# Designing a minibinder against an AlpA family phage regulatory protein

Target, from Enterobacteriaceae: MTPEFISLDQAAAHFGISRSSIYNARRWHRPLFPRPVSLSIDRKHEYRFAELSEFLQNVAGDLLAKANAKREAAK

Starting binder: SREEMRRIIIRIIEELIEFAEKHGLSDRMFFPLRLYKKVVQDPEVTLEDVAESLYNLAKQMVEQAKEKAKANQ

Here is the predicted structure of the unmutated complex.
Amino acid sequence: MTPEFISLDQAAAHFGISRSSIYNARRWHRPLFPRPVSLSIDRKHEYRFAELSEFLQNVAGDLLAKANAKREAAK
Amino acid sequence: SREEMRRIIIRIIEELIEFAEKHGLSDRMFFPLRLYKKVVQDPEVTLEDVAESLYNLAKQMVEQAKEKAKANQ
Repeated sequence: MTPEFISLDQAAAHFGISRSSIYNARRWHRPLFPRPVSLSIDRKHEYRFAELSEFLQNVAGDLLAKANAKREAAK
Repeated sequence: SREEMRRIIIRIIEELIEFAEKHGLSDRMFFPLRLYKKVVQDPEVTLEDVAESLYNLAKQMVEQAKEKAKANQ
């Protein structure tokens, strides 16, 4: 089941890409990066999964496709 | 002025889209450009950050166009 909200660490695990790949995409395309959803001062920053997924598809789609192909081949 | 800079950046985005179309560049170049066209309208966006991102994207577009031209030789 895909979560509605996700952290950057969780997104790296979900998509099968490195955390640094997500940080690089954010750095190079900062104006496109979605705003976090902060529910409380004690929570880690989370993002709406749909928004983060769309961002990564739009600016790093090749990386996501490669990771997905690797995952499918390991089945 | 900020509004003049915004108009210049919008023009740059449009020209990069036209460049990508003319050279048949991949969707990887088009998707971010369409998003920047929307984002640049946001009064809270840092136009300098948009310009920097567009510069980096343009460099990638030139490299792709060079690779395409070389493959046709």

All structures and outcomes here are computational predictions; none comes from an experiment.

## Binder helices 2 and 3 and their connecting loop

Design 1. What do L35T in helix 2 and S53D and N56T in helix 3 do to the starting binder?

Result: They are predicted to be deleterious, leaving no reliable binding mode. In the parent, Leu35 rests against target Leu32 and Asn58, Ser53 hydrogen-bonds to the backbone of target Trp28, and Asn56 touches that tryptophan. Any of these contacts could be responsible.

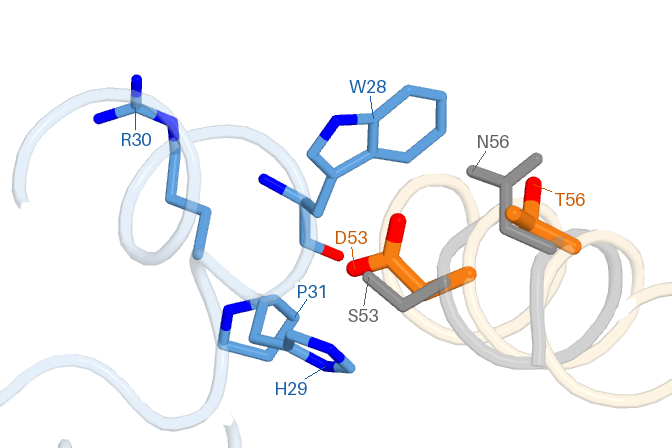
S53D and N56T, overlaid on the parent's pose near target Trp28 to Pro31, with old side chains gray, new ones orange and target residues blue. Dashes in these pictures mark polar contacts in a single prediction; the text counts only contacts that most of the models share.

Design 2. How does L35D fare with the loop mutation E44I?

Result: The calculation disfavors the pair, and placement becomes uncertain. Aspartate puts a charge where Leu35 met target Leu32, while isoleucine cannot reproduce Glu44's salt bridge to target Arg35.

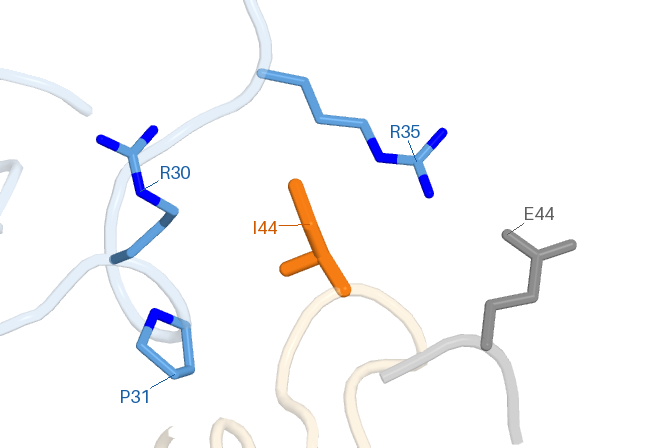
E44I on the parent's pose, near target Arg30, Pro31 and Arg35.

Design 3. What follows from Y36F in helix 2 with S53T?

Result: The effect is predicted to be deleterious, with no dependable pose. The parent's Tyr36 lies against target Pro31 and Leu32 and hydrogen-bonds to target His29. Phenylalanine lacks the hydroxyl, and threonine's extra methyl may crowd Ser53's backbone contact.

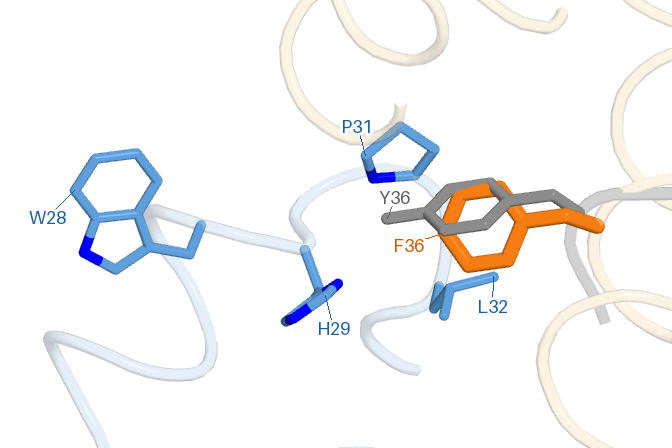
Y36F on the parent's pose, near target His29, Pro31 and Leu32.

Design 4. What about P32Y, L35A and V39M, all in helix 2?

Result: This trio is disfavored, and its position is unresolved. Binder Pro32 only grazes the target, but Leu35 and Val39 both cover target Leu32. Shrinking one while lengthening the other may spoil the fit.

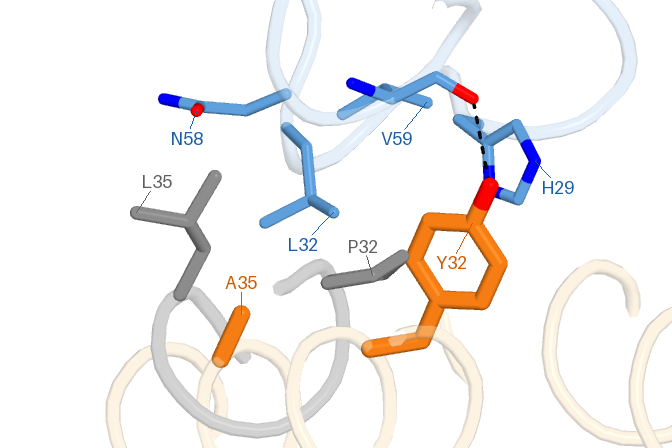
P32Y and L35A near target His29, Leu32, Asn58 and Val59.

Design 5. How do Y36R and S53A compare with the parent?

Result: They are predicted to be deleterious, yielding no trustworthy complex. Arginine replaces the ring lying on target Pro31 and Leu32 with a flexible, charged chain, and alanine has no hydroxyl to offer target Trp28's backbone.

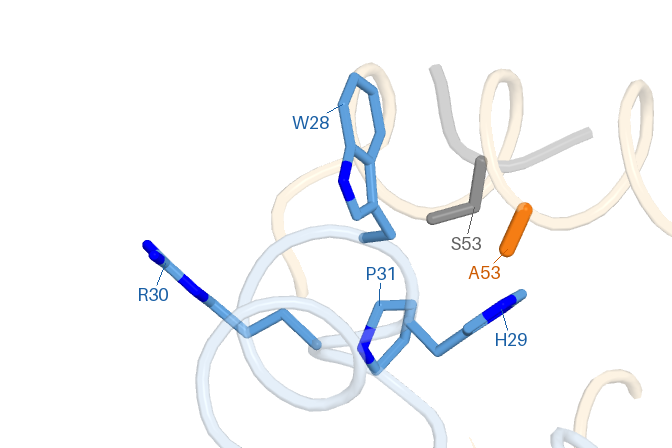
S53A near target Trp28 to Pro31.

Design 6. What happens when Y36F accompanies D49E in helix 3?

Result: The calculation disfavors them and cannot settle on a pose. Binder Ser53 is intact, so suspicion falls on the missing hydroxyl for target His29, or on lengthening Asp49 where it meets target Pro31.

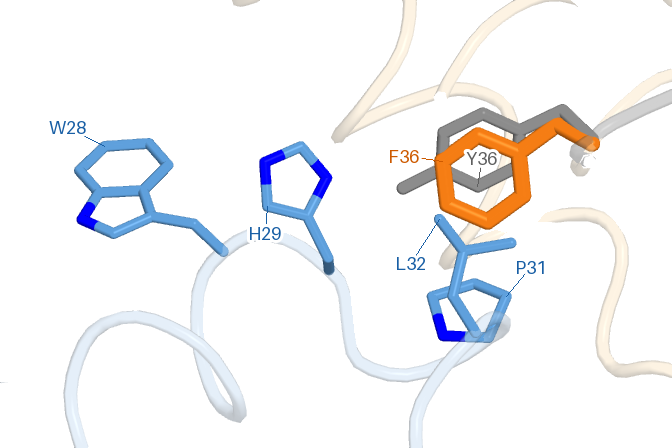
Y36F on the parent's pose, near target Trp28, His29, Pro31 and Leu32.

Design 7. What is the effect of L35I with S53N?

Result: It is predicted to be deleterious, and docking is again unreliable. Isoleucine branches closer to the backbone than leucine, and asparagine is bulkier than serine. Shape may therefore matter at target Leu32 or Trp28 even when polarity is conserved.

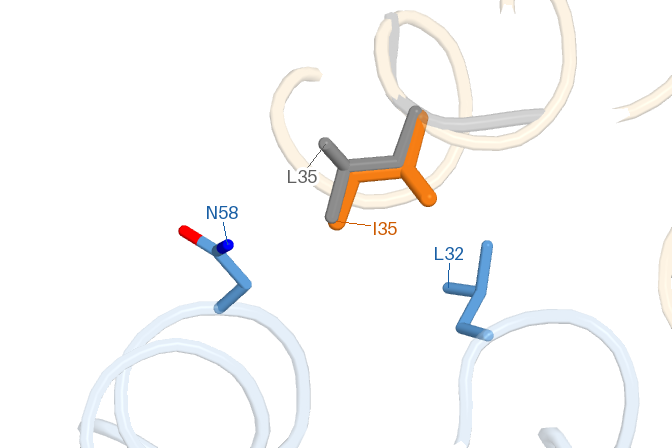
L35I on the parent's pose, near target Leu32 and Asn58.

## Contacts around target Asp62, Asn58 and Trp28

Design 8. How do R28K in helix 2 and N56H in helix 3 fare?

Result: The calculation favors them, and this design becomes the parent. Lys28 touches target Asp62, where arginine formed a salt bridge. His56 keeps asparagine's contact with target Trp28, and binder Leu57 gains one with target His29. An imidazole may suit the tryptophan's flat surface, but neither mutation is tested alone.

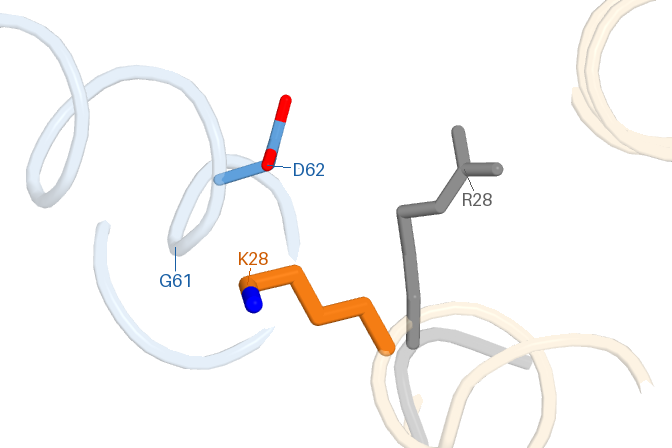
R28K near target Gly61 and Asp62.

Design 9. What do I10E in helix 1, L35Q in helix 2 and Y55E in helix 3 do?

Result: Together they are predicted to be beneficial, and all three carry forward. Gln35 retains contact with target Leu32 but not Asn58. Binder Phe31 gains target Glu54 and Val59, while binder Leu57 leaves target His29. Positions 10 and 55 have no persistent target contact before or after, so the contacts do not clearly explain the gain.

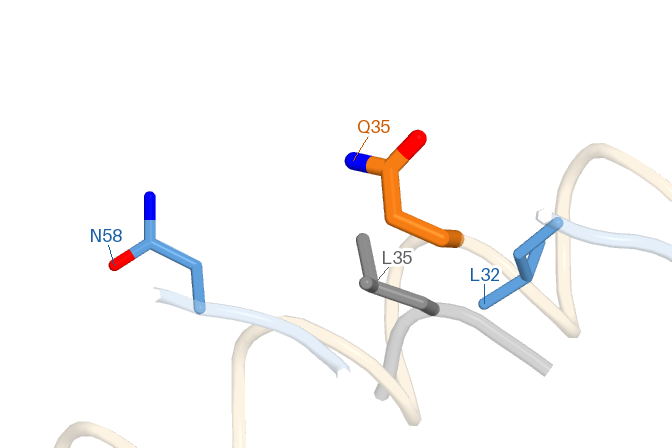
L35Q near target Leu32 and Asn58.

Design 10. What comes of P32N with E52L and S53L in helix 3?

Result: They are strongly disfavored, with no credible pose. Binder Pro32 and Glu52 only brush the target. That makes Ser53 the likeliest culprit, since leucine's side chain cannot hydrogen-bond to target Trp28's backbone.

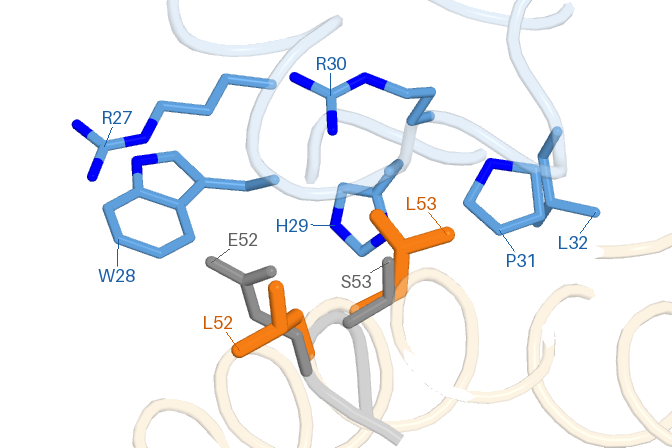
S53L and E52L on the parent's pose, near target Arg27 to Leu32.

Design 11. How does the binder respond to Q35M and H56T?

Result: The pair is predicted to be highly deleterious, leaving the binding mode undefined. Methionine seems chemically compatible with Gln35's partner, target Leu32. Threonine removes the ring beside target Trp28, perhaps the costlier change.

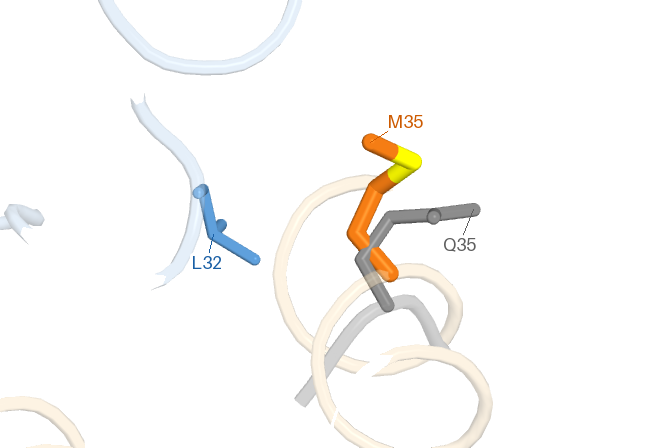
Q35M near target Leu32.

Design 12. What does F31N in helix 2 do alone?

Result: It is favored and joins the parent. Phenylalanine touched target Glu54, Asn58 and Val59, whereas asparagine touches only Asn58. Meanwhile, binder Lys28 packs against target Asp62, and Gln35 reaches target Asn58. A smaller, polar residue may let these neighbors settle onto a largely polar surface.

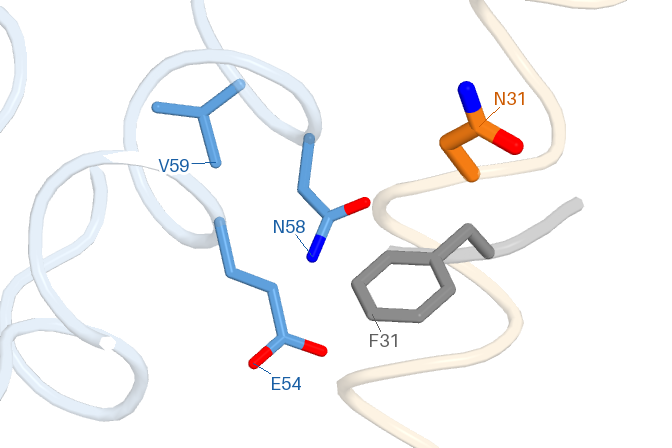
F31N near target Glu54, Asn58 and Val59.

## The target's Trp28 to Leu32 segment and the binder's periphery

Design 13. What does Y36L do alone?

Result: It is predicted to be strongly deleterious. Leucine still contacts target Pro31 and Leu32, but the hydrogen bond to target His29 disappears and the binder shifts. Binder Pro32, Val45 and Glu52 gain contacts, while Lys28 loses its packing on target Asp62 and Gln35 leaves target Leu32 and Asn58. Tyrosine apparently sets the binder's orientation.

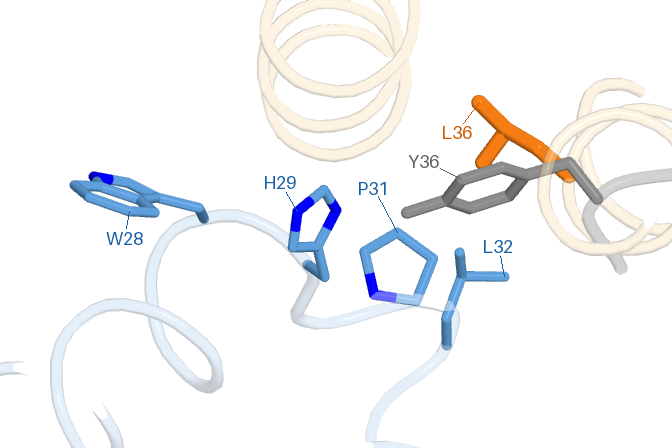
Y36L near target Trp28, His29, Pro31 and Leu32.

Design 14. How do K28R, Y36F and the helix 3 mutation L57I fare?

Result: The calculation disfavors them. Arg28 matches lysine's contacts with target Gly61 and Asp62, including a salt bridge to the latter. Phe36 keeps its nonpolar contacts but loses the hydrogen bond to target His29. Ile57 only skims that histidine, which Leu57 touches in the current parent. Weaker contact with His29 plausibly explains the decline.

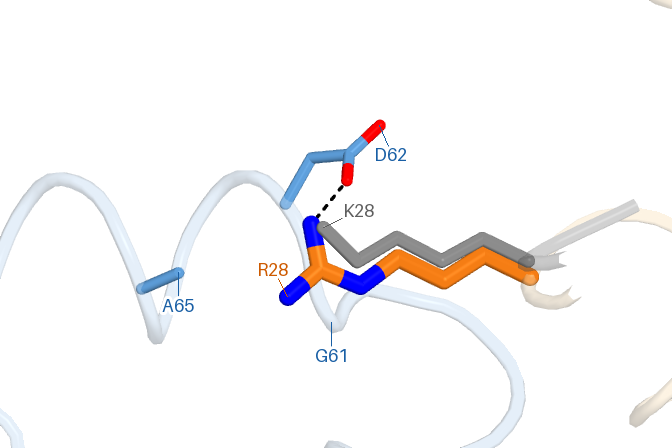
K28R near target Gly61, Asp62 and Ala65.

Design 15. What if K28R comes with S53N and L57Y?

Result: This set is heavily disfavored, and no reliable pose emerges. Arginine could reach target Asp62 in design 14, so the trouble more likely lies in the larger side chains at binder positions 53 and 57, which may crowd target Trp28 and His29.

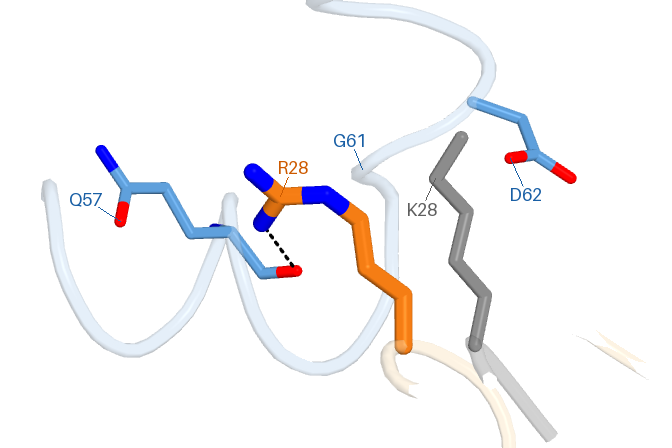
K28R near target Gln57, Gly61 and Asp62.

Design 16. What is the effect of E21R in helix 1?

Result: It is predicted to be neutral, and the parent stays. Neither side chain contacts the target consistently, which probably explains why reversing the charge matters so little.

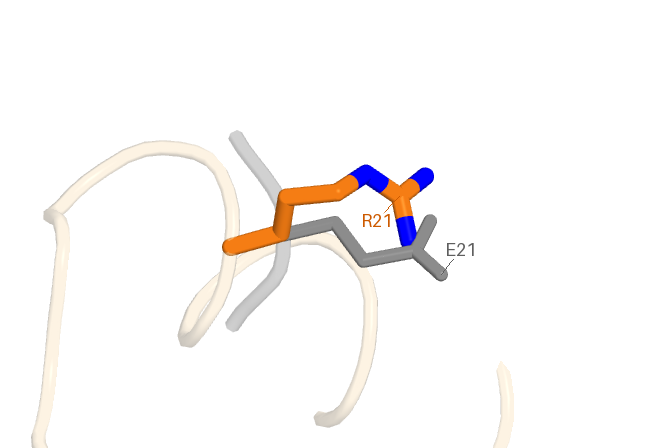
E21R, with no target residue close enough to draw.

Design 17. What follows from Y36D, V39I and S53A?

Result: The calculation strongly disfavors them and cannot place the binder with confidence. Both hydroxyls that bonded to target His29 and Trp28 are gone. Aspartate also brings charge to target Pro31 and Leu32, while isoleucine adds bulk where Val39 met that leucine.

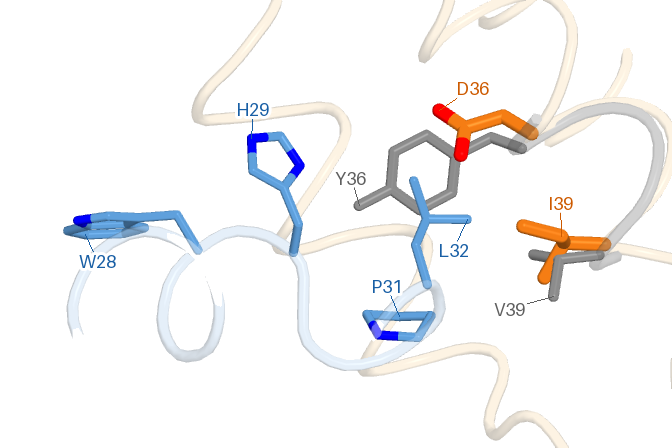
Y36D and V39I on the parent's pose, near target Trp28, His29, Pro31 and Leu32.

Design 18. How do N31H and H56I compare with the parent?

Result: They are predicted to be very deleterious. His31 still touches target Asn58 and Ile56 still touches target Trp28, so the contacts do not explain the drop.

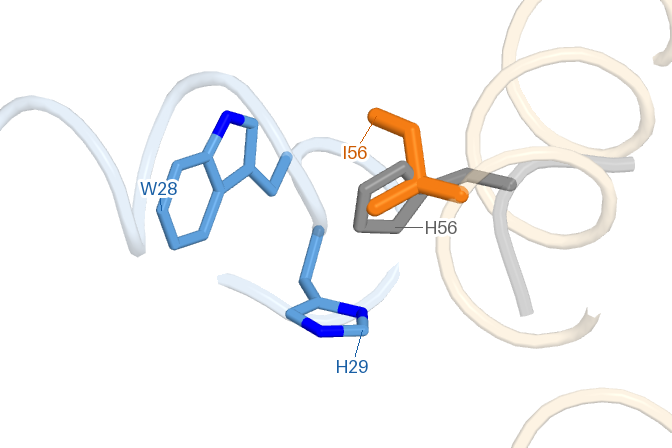
H56I near target Trp28 and His29.

Design 19. What do P32I and Q35L in helix 2 do?

Result: The pair is predicted to be beneficial and is kept. Leu35 meets target Leu32 and Asn58, as glutamine did, and binder Val39 gains contact with target Pro31. Ile32, like proline, hardly reaches the target. Leucine may suit the nonpolar patch, and removing proline may steady the helix, but their contributions cannot be separated.

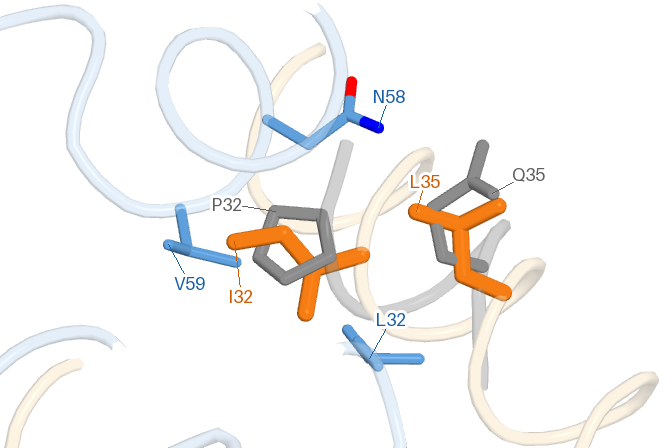
Q35L and P32I near target Leu32, Asn58 and Val59.

## What this target wants from a binder

Design 19 is the best overall, with a confidently modelled interface, and is strongly favored over the start. It carries I10E, R28K, F31N, P32I, Y55E and N56H, with leucine restored at position 35.

Its sequence: SREEMRRIIERIIEELIEFAEKHGLSDKMFNILRLYKKVVQDPEVTLEDVAESLEHLAKQMVEQAKEKAKANQ

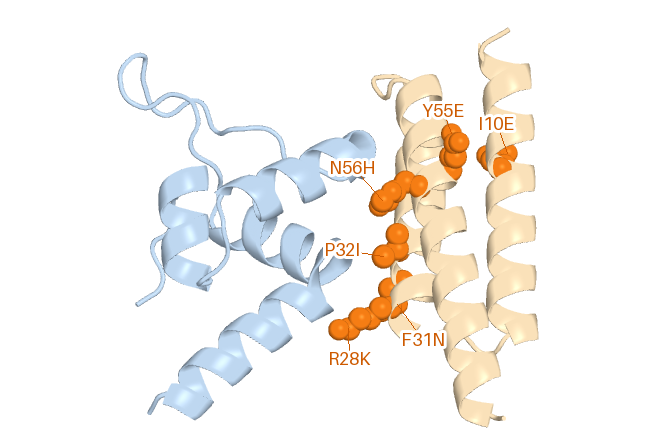
The final complex, with target pale blue, binder pale orange and side chains that differ from the start as orange spheres.

The predictions favor two hydroxyl-bearing binder residues: Tyr36, which bonds to target His29 while covering Pro31 and Leu32, and Ser53, which bonds to target Trp28's backbone. Every design replacing either is disfavored, although Ser53 is never mutated alone.

Around them, the favored binder sets Val39, Asp49 and Val50 against target Pro31, and nonpolar Leu35 and Val39 against target Leu32. Glutamine is also tolerated at position 35. His56 lies against target Trp28, Lys28 supplies a positive charge for target Asp62, and small, polar asparagine is preferred to phenylalanine at binder position 31.

The calculations argue against losing either hydroxyl and, less directly, against enlarging binder position 53 or putting threonine or isoleucine at 56. More contacts are not in themselves an advantage: with F31N, a residue touches less of the target, yet the predicted outcome improves.